Changes to a two-helix minibinder against YbeY

A proline stands in a loop at the edge of this site, next to strands that carry both hydrophobic side chains and glutamates. The target is the rRNA maturation RNase YbeY from Ureaplasma, and the binder is a 64-residue miniprotein. All structures and outcomes here come from computation, and none has been measured in an assay.

Target sequence: MIYSLYNQSADFNLSKYEPLIKMLIETIEAHLKLPSDRIFELFFVDDDEIREINFNYREKDAITDVVSLESDPSHFSPILGEVYVCVPQTQRQAITYQHSFKRELCFLITHGILHLLGYDHLTTKDEQVMFGLQEEILNKLGITRHE

Starting binder: MLTEQEIEMLFKIAEFIYEKYIKRVEENGEVTEEIFEEFIEYLLKLLIDYLIYVAKRRARRQKR

Predicted complex (target, then binder):
């Protein structure tokens, strides 16, 4: 996959996580056997930005963890679109779910990319397939809770 | 004006196409005009498509 990373989150140290994000994206590509010419953009944003994006594109005036915007709904173009990850919401969810920030970040990036690829969780069956894929991908990275 | 990250993306796309071209030449055993023209067309299409996408994304974010 061909991608760019945009740090638009004030207190986020993207450079610390770039090697991990690179490994994650490579793992996703290999696991799903994706064509290597797929292009997307990944944005790390704060609460206000994700709230605006969520309102403007999904008509929900609320903070959320991730928003995926497909460039071409027909899936003909190799340009997939963009993923927005809310860093403060990632931090809050890591605490709530008793995960490391590292694990929650990888989970949400994976979730956003799967949505760009057309995966969905509108039904319980689709949800189980999608979350199963997310767990398989994280396990291949060796990202587990330390007990 | 393109950001540093958008310029980097143009280079990543070019590098990807170049690597595919080299692999295609190795598989064929030699360079041909047909192989070269095919990959130039693919390169230009992908770069133009990305730049158009960037312009559309920027327009969406500025209308707020």
């Amino acid at each position: 996959m061909i991608y760019s990373l945009y740090n638009q989150s004030a207190d986020f140290n993207l450079s610390k996580y770039e090697p991990l994000i690179k490994m994650l994206i490579e793992t996703i590509e290999a696991h799903l056997k994706l064509p290597s010419d797929r292009i997307f953009e990944l944005f790390f944003v704060d609460d206000d930005e994700i709230r605006e994006i969520n309102f403007n594109y999904r008509e929900k005036d609320a903070i959320t963890d991730v928003v995926s915007l497909e460039s071409d709904p027909s899936h003909f173009s190799p340009i997939l679109g963009e993923v927005y990850v809310c860093v403060p919401q990632t931090q809050r969810q890591a605490i709530t779910y008793q995960h490391s920030f590292k694990r929650e970040l990888c989970f949400l990036i994976t979730h956003g990319i799967l949505h760009l690829l057309g995966y969905d969780h509108l039904t319980t069956k689709d949800e189980q397939v999608m979350f199963g894929l997310q767990e398989e991908i994280l396990n291949k990275l060796g990202i587990t809770r330390h007990e | 004006m393109l950001t540093e990250q958008e310029i980097e993306m143009l280079f990543k796309i070019a590098e990807f196409i170049y690597e595919k071209y080299i692999k295609r030449v190795e598989e064929n055993g030699e360079v041909t005009e047909e192989i070269f023209e095919e990959f130039i067309e693919y390169l230009l299409k992908l770069l133009i498509d990305y730049l158009i996408y960037v312009a559309k994304r920027r327009a969406r974010r500025q209308k707020r």

In the starting model, binder helix 1 lies along target I2, Y3, S4, Y6 and I39. Helix 2 runs past target P78 and I79 toward the acidic pair E41 and E82. Each variant is built on the current lead, initially the starting binder, and compared with it.

Variant 1. After E6M and M9Y, both in helix 1, the binder is predicted to bind far more loosely. Binder M9 had packed against target I2, Y3 and S4, while E6 only grazed target Y6. The new complex cannot be modelled with confidence, so there are no reliable contacts to explain the loss.

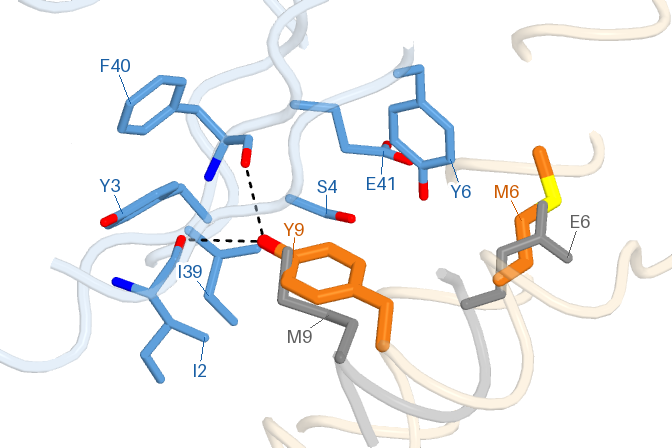
M9Y and E6M near target I2, Y3, S4 and Y6, with old side chains gray, new ones orange and target residues blue. Here and below, any dashes link polar atoms that lie close in one sampled model; a bond that most other predictions lack is treated as absent in the text.

Variant 2. Entry for E6M and M9F: relative to the current lead, predicted binding deteriorates. Binder F9 keeps the methionine's partners and also reaches target I39 and E41, while M6 finds no lasting contact. A rigid ring may fit this strand surface less well than a flexible chain, but E6M could also be responsible.

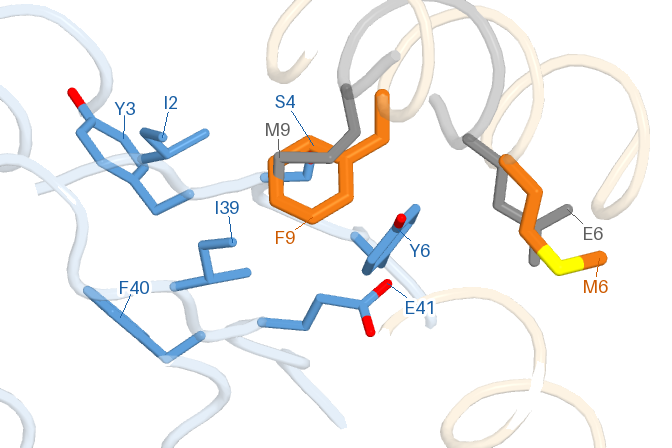
M9F and E6M with target I2, Y3, S4, Y6, I39 and E41.

Variant 3. Relative to the current lead, T3Y with M9Y seems to disfavor the modelled complex. Binder position 3, in the opening loop, loses its faint touch on target Y6. Binder Y9 hydrogen-bonds to the backbone of target I2, Y3 and F40, but binder K12 loses its own bond to the Y3 backbone. The new bonds bring no net gain.

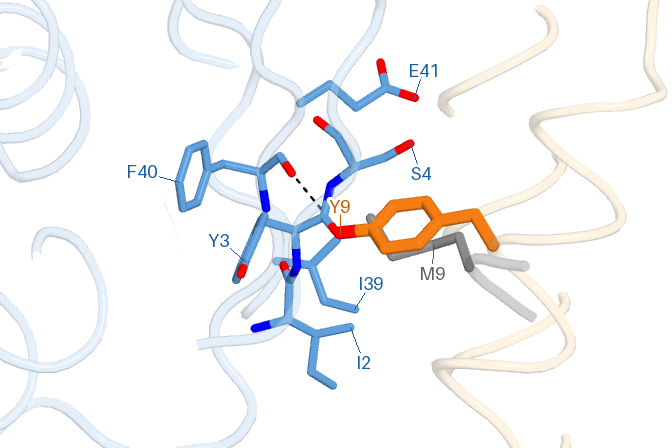
M9Y with target I2, Y3, S4, I39 and F40.

Variant 4. With M9S and I13R, the binder likely binds more loosely, and the model places it in a different pose. Binder S9 leaves target I2, Y3 and S4 for D37. Binder position 13, formerly on target I39, now meets F76 and P78 and brings its positive charge near target R38. Removing both hydrophobic side chains plausibly unseats helix 1.

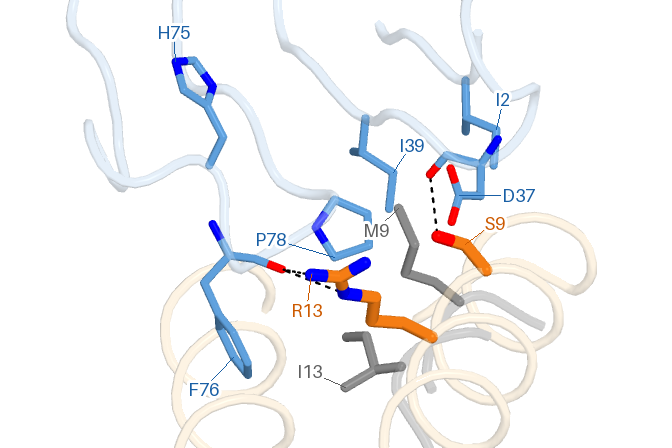
M9S and I13R with target I2, D37, I39, F76 and P78, the old binder laid onto the new pose.

Variant 5. Entry for Y42A and Y50E, both in helix 2: predicted binding weakens. The alanine gives up the tyrosine's hydrogen bond to target D37. At binder position 50, a hydrogen bond to target E41 is replaced by a close approach of like charges. Either could be costly, since carboxylates favor hydrogen-bond donors and repel each other.

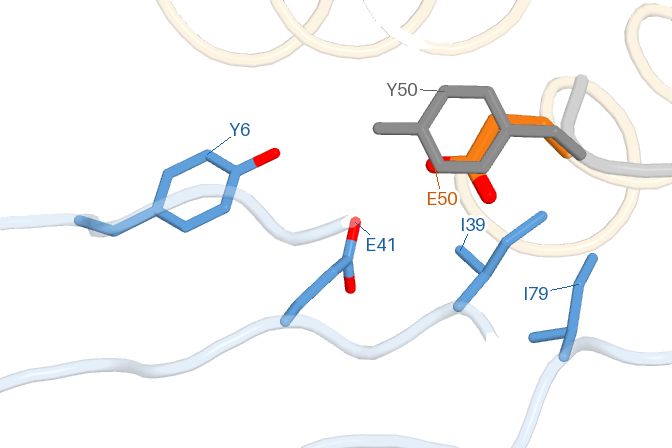
Y50E with target Y6, I39, E41 and I79.

Variant 6. Relative to the current lead, L46F leaves predicted complex formation about the same. Like the leucine, this helix 2 phenylalanine packs on target I39 and P78, and it also reaches D37. The spot appears to accept a larger hydrophobic group without rewarding it. The starting binder remains the lead.

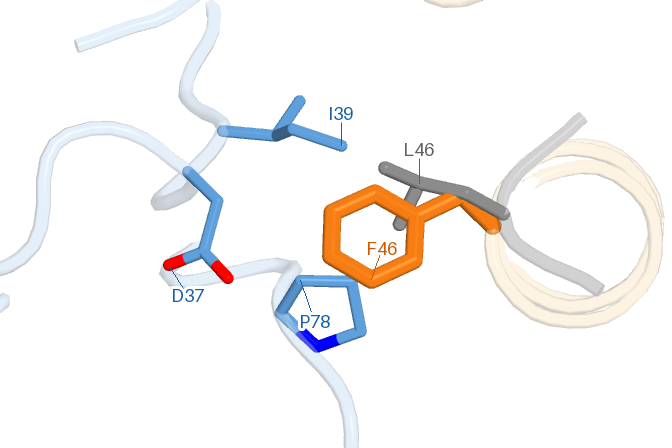
L46F with target D37, I39 and P78.

Variant 7. After D49S, the binder is expected to bind more tightly. The aspartate in helix 2 only brushed target I79, whereas the serine packs against both P78 and I79. A small neutral side chain probably settles against this nonpolar loop more easily than a carboxylate, which is costly to strip of water. D49S is carried forward.

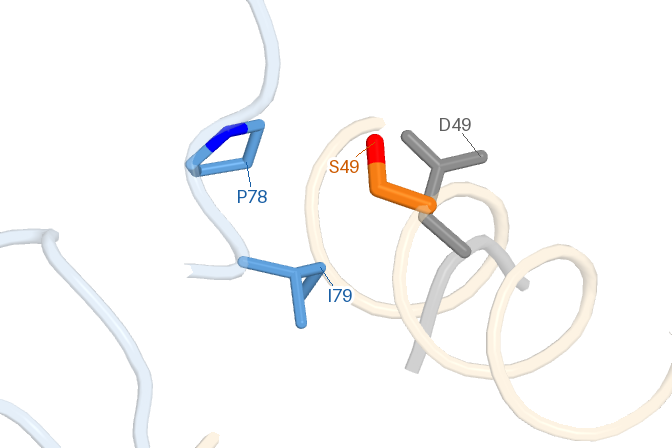
D49S with target P78 and I79.

Variant 8. Entry for M9L and R64Q: against the new lead, computed binding deteriorates. In this lead, binder M9 rests on target Y3, S4 and I39; the leucine touches I2 and Y3 instead. At the binder's C-terminus, Q64 gives up the arginine's salt bridge to target E52, and binder R57 also loses its bridge to target E82. The effects of the two changes cannot be separated.

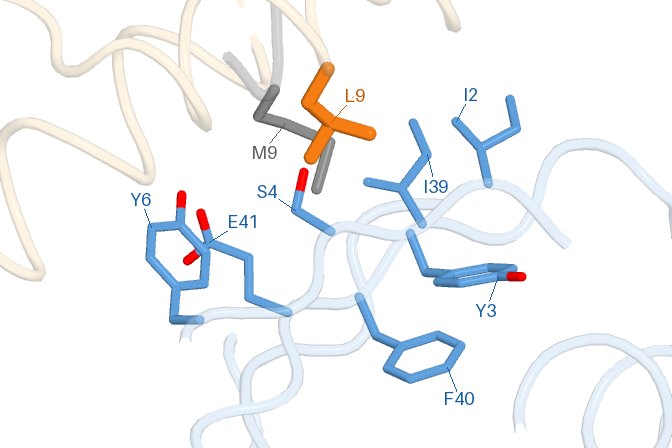
M9L with target I2, Y3, S4 and I39.

Variant 9. Relative to the current lead, L46E is predicted to disfavor complex formation. The leucine packed on target P78, but the glutamate hardly reaches P78 or I39. Binder Y42 also loses its hydrogen bond to target D37, and binder S49 slips off target I79. Together with the tolerated L46F, this suggests that position 46 needs a nonpolar side chain.

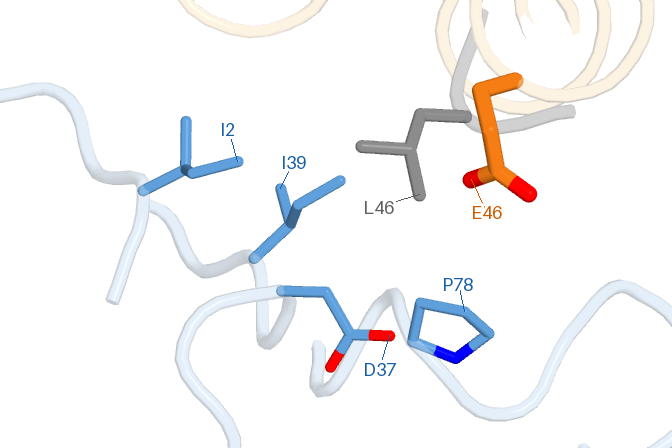
L46E with target D37, I39 and P78.

Variant 10. After K12M in helix 1, the modelled binder likely binds more loosely. The lysine lies only lightly against target I2, Y3 and S4, and the methionine just as lightly against I2 and Y3. Elsewhere, binder M9 leaves target I39, and binder Y50 stops packing on target E41 and I79. The cost may be indirect, as the local contacts explain little.

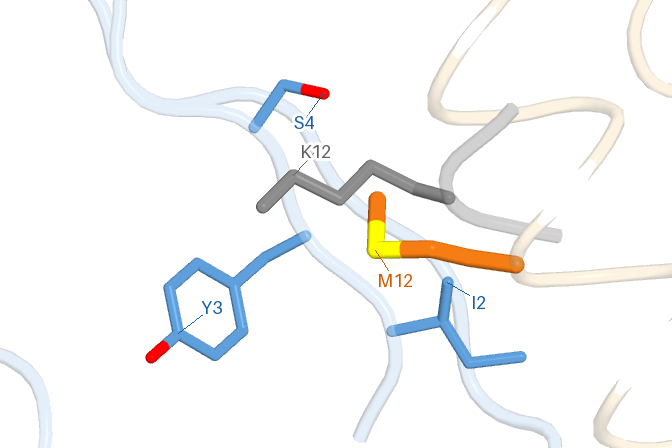
K12M with target I2, Y3 and S4.

Variant 11. Entry for K45W and R64Q: predicted binding improves. Binder K45 in helix 2 had no stable partner, and the tryptophan now packs on target P78. Binder Q64 trades the salt bridge with target E52 for packing on N56. Aromatic rings stack well on proline, which makes W45 a plausible source of the gain, though it is never tested alone. Both changes are carried forward.

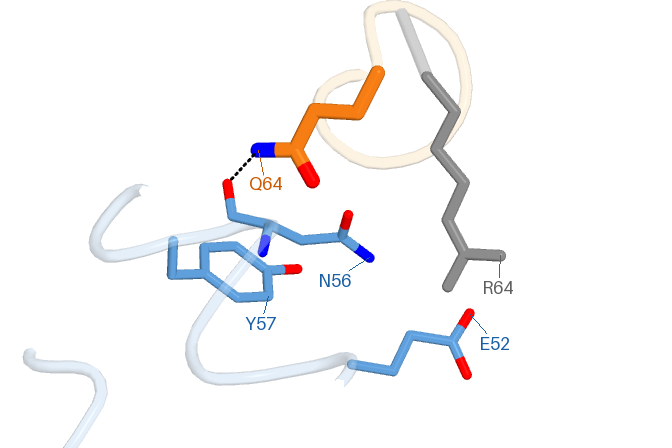
R64Q with target E52, N56 and Y57.

Variant 12. Relative to the current lead, M9F with Q64E seems to disfavor the computed complex. Binder F9 adds target I2 to the methionine's partners, while E64 keeps only a weak touch on target N56. In helix 2, binder S49 lifts off target P78 and I79. The ring may shift how the binder sits, although the added negative charge could also matter.

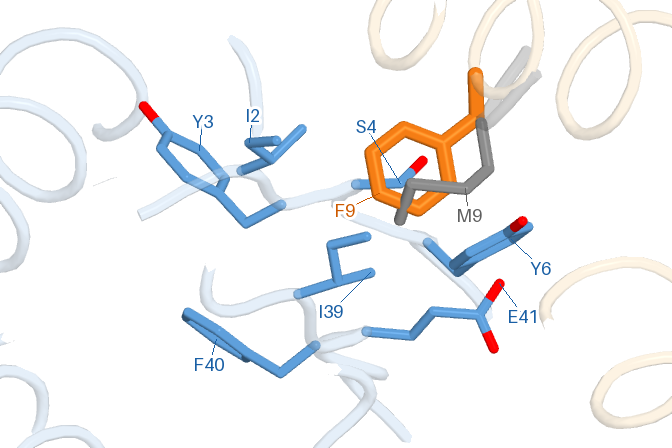
M9F with target I2, Y3, S4 and I39.

Variant 13. After I13T and K20L, both in helix 1, the binder is predicted to bind far more loosely. The smaller, more polar threonine scarcely reaches target I39, which the isoleucine covered, and binder M9 loses I39 too. Binder L20 cannot make the lysine's hydrogen bond to target S36. Lost packing and lost hydrogen bonding probably both contribute.

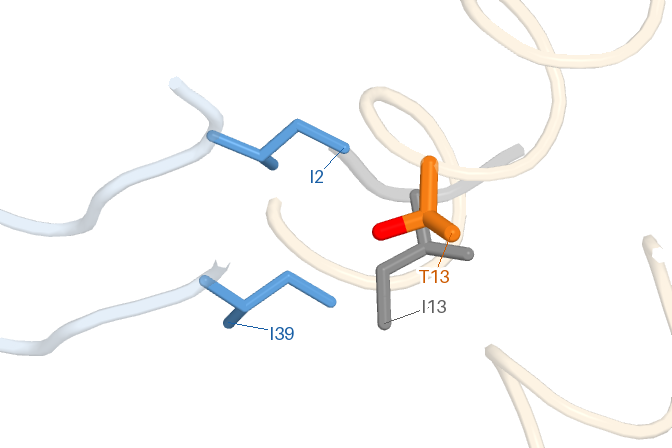
I13T with target I2 and I39.

Variant 14. Entry for K12E and Y53A: relative to the current lead, modelled binding declines. Binder K12, which packs on target Y3 and S4 in this lead, becomes a glutamate that only skims them. Binder Y53 in helix 2 spanned target S71, I79 and E82 and hydrogen-bonded to E82; the alanine retains just I79. The missing ring likely leaves this surface underfilled, though K12E may share the blame.

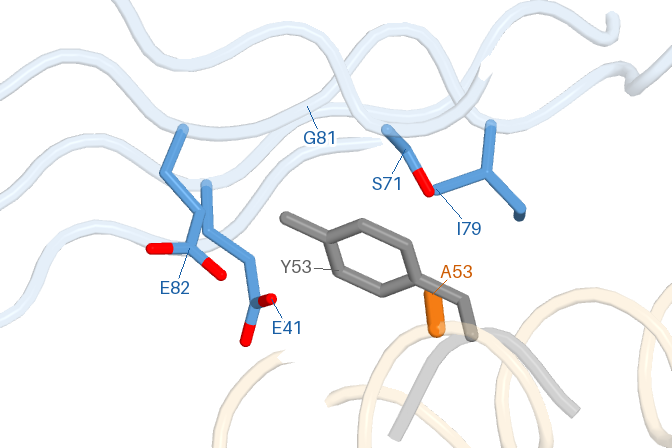
Y53A with target S71, I79 and E82.

Variant 15. Relative to the current lead, Y53F with R60H is predicted to favor complex formation. Binder F53 keeps the packing on target S71, I79 and E82 without the hydrogen bond, so the hydroxyl appears dispensable. Near the end of helix 2, binder R60 had no consistent contact in this lead, whereas H60 packs on target Y57, perhaps ring against ring. Neither change is isolated, and both are carried forward.

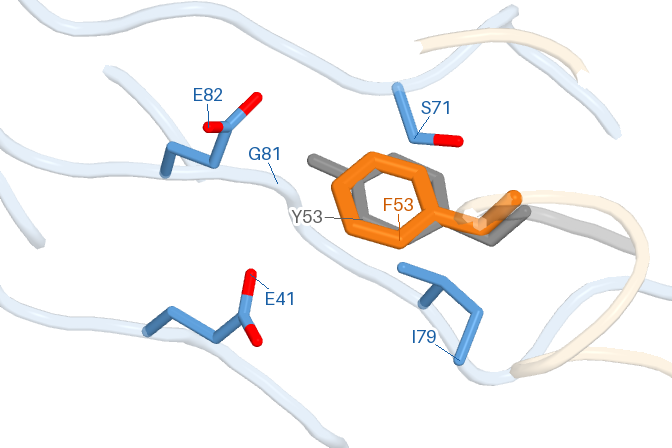
Y53F with target S71, I79 and E82.

Variant 16. With M9L and F16W, the binder is expected to bind more loosely. Binder L9 keeps target Y3 and I39 but exchanges S4 for E41, and binder K12 comes off target Y3. Binder W16, in helix 1, meets the same target I2, S36 and D37 as the phenylalanine. The branched leucine or the bulkier ring may disturb the helix's fit.

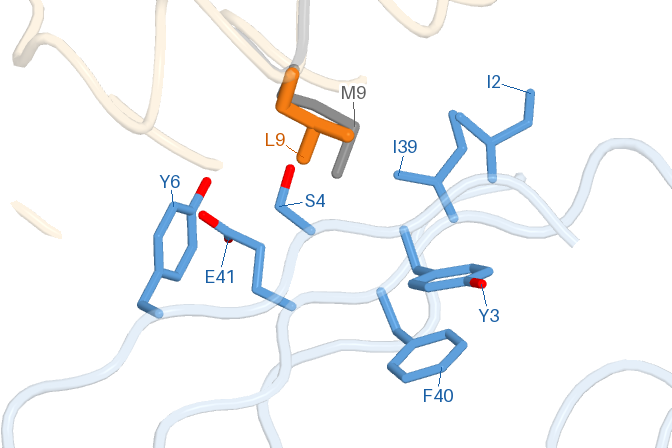
M9L with target Y3, S4, I39 and E41.

Variant 17. Entry for F16L and R61Y: predicted binding deteriorates sharply. Binder L16 still packs on target I2, S36 and D37, with a smaller surface. In helix 2, binder R61 had formed a salt bridge with target E82 and a hydrogen bond with Y84; the tyrosine merely grazes Y84. Losing that charged anchor is the most visible explanation, but F16L may add to it.

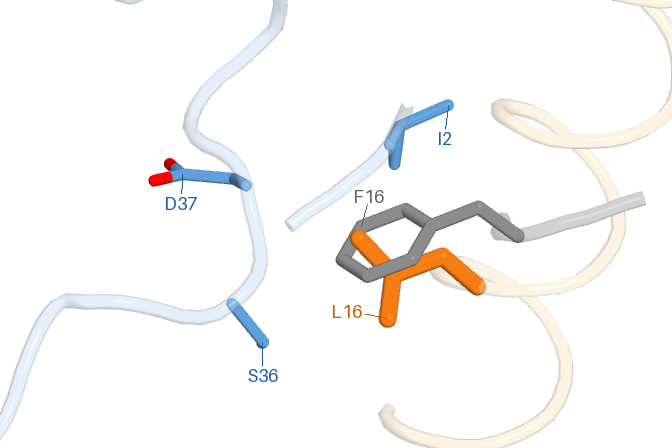
F16L with target I2, S36 and D37.

The best design overall is variant 15, which carries K45W, D49S, Y53F, R60H and R64Q. Its interface is modelled with confidence, and it is predicted to bind far better than the starting binder.

Final binder: MLTEQEIEMLFKIAEFIYEKYIKRVEENGEVTEEIFEEFIEYLLWLLISYLIFVAKRRAHRQKQ

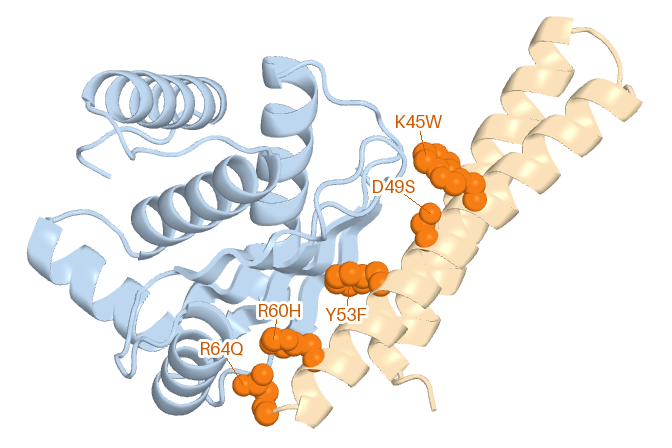
The final complex, with the target pale blue, the binder pale orange and the side chains that differ from the start as orange spheres.

On helix 1, the predictions favor keeping the original side chains: M9 and I13 over target I39, K12 at target Y3, F16 at target I2, and K20 bonded to target S36. Every variant that replaces M9 fares worse, even with added contacts, though each also carries a second change.

On helix 2, they favor uncharged side chains around target P78 and I79: leucine or phenylalanine at binder position 46 and a small serine at 49. Those two preferences rest on single changes. Rings at binder positions 45, 53 and 60, facing target P78, I79 and Y57 respectively, are supported only by paired changes.

The target's carboxylates appear to want donors and positive charge, with binder Y42 at D37, Y50 at E41, R57 bridging E41 and E82, and R61 at E82. The predictions argue against acidic side chains beside target P78, I79 or E41, and against shrinking the side chains that cover target I39.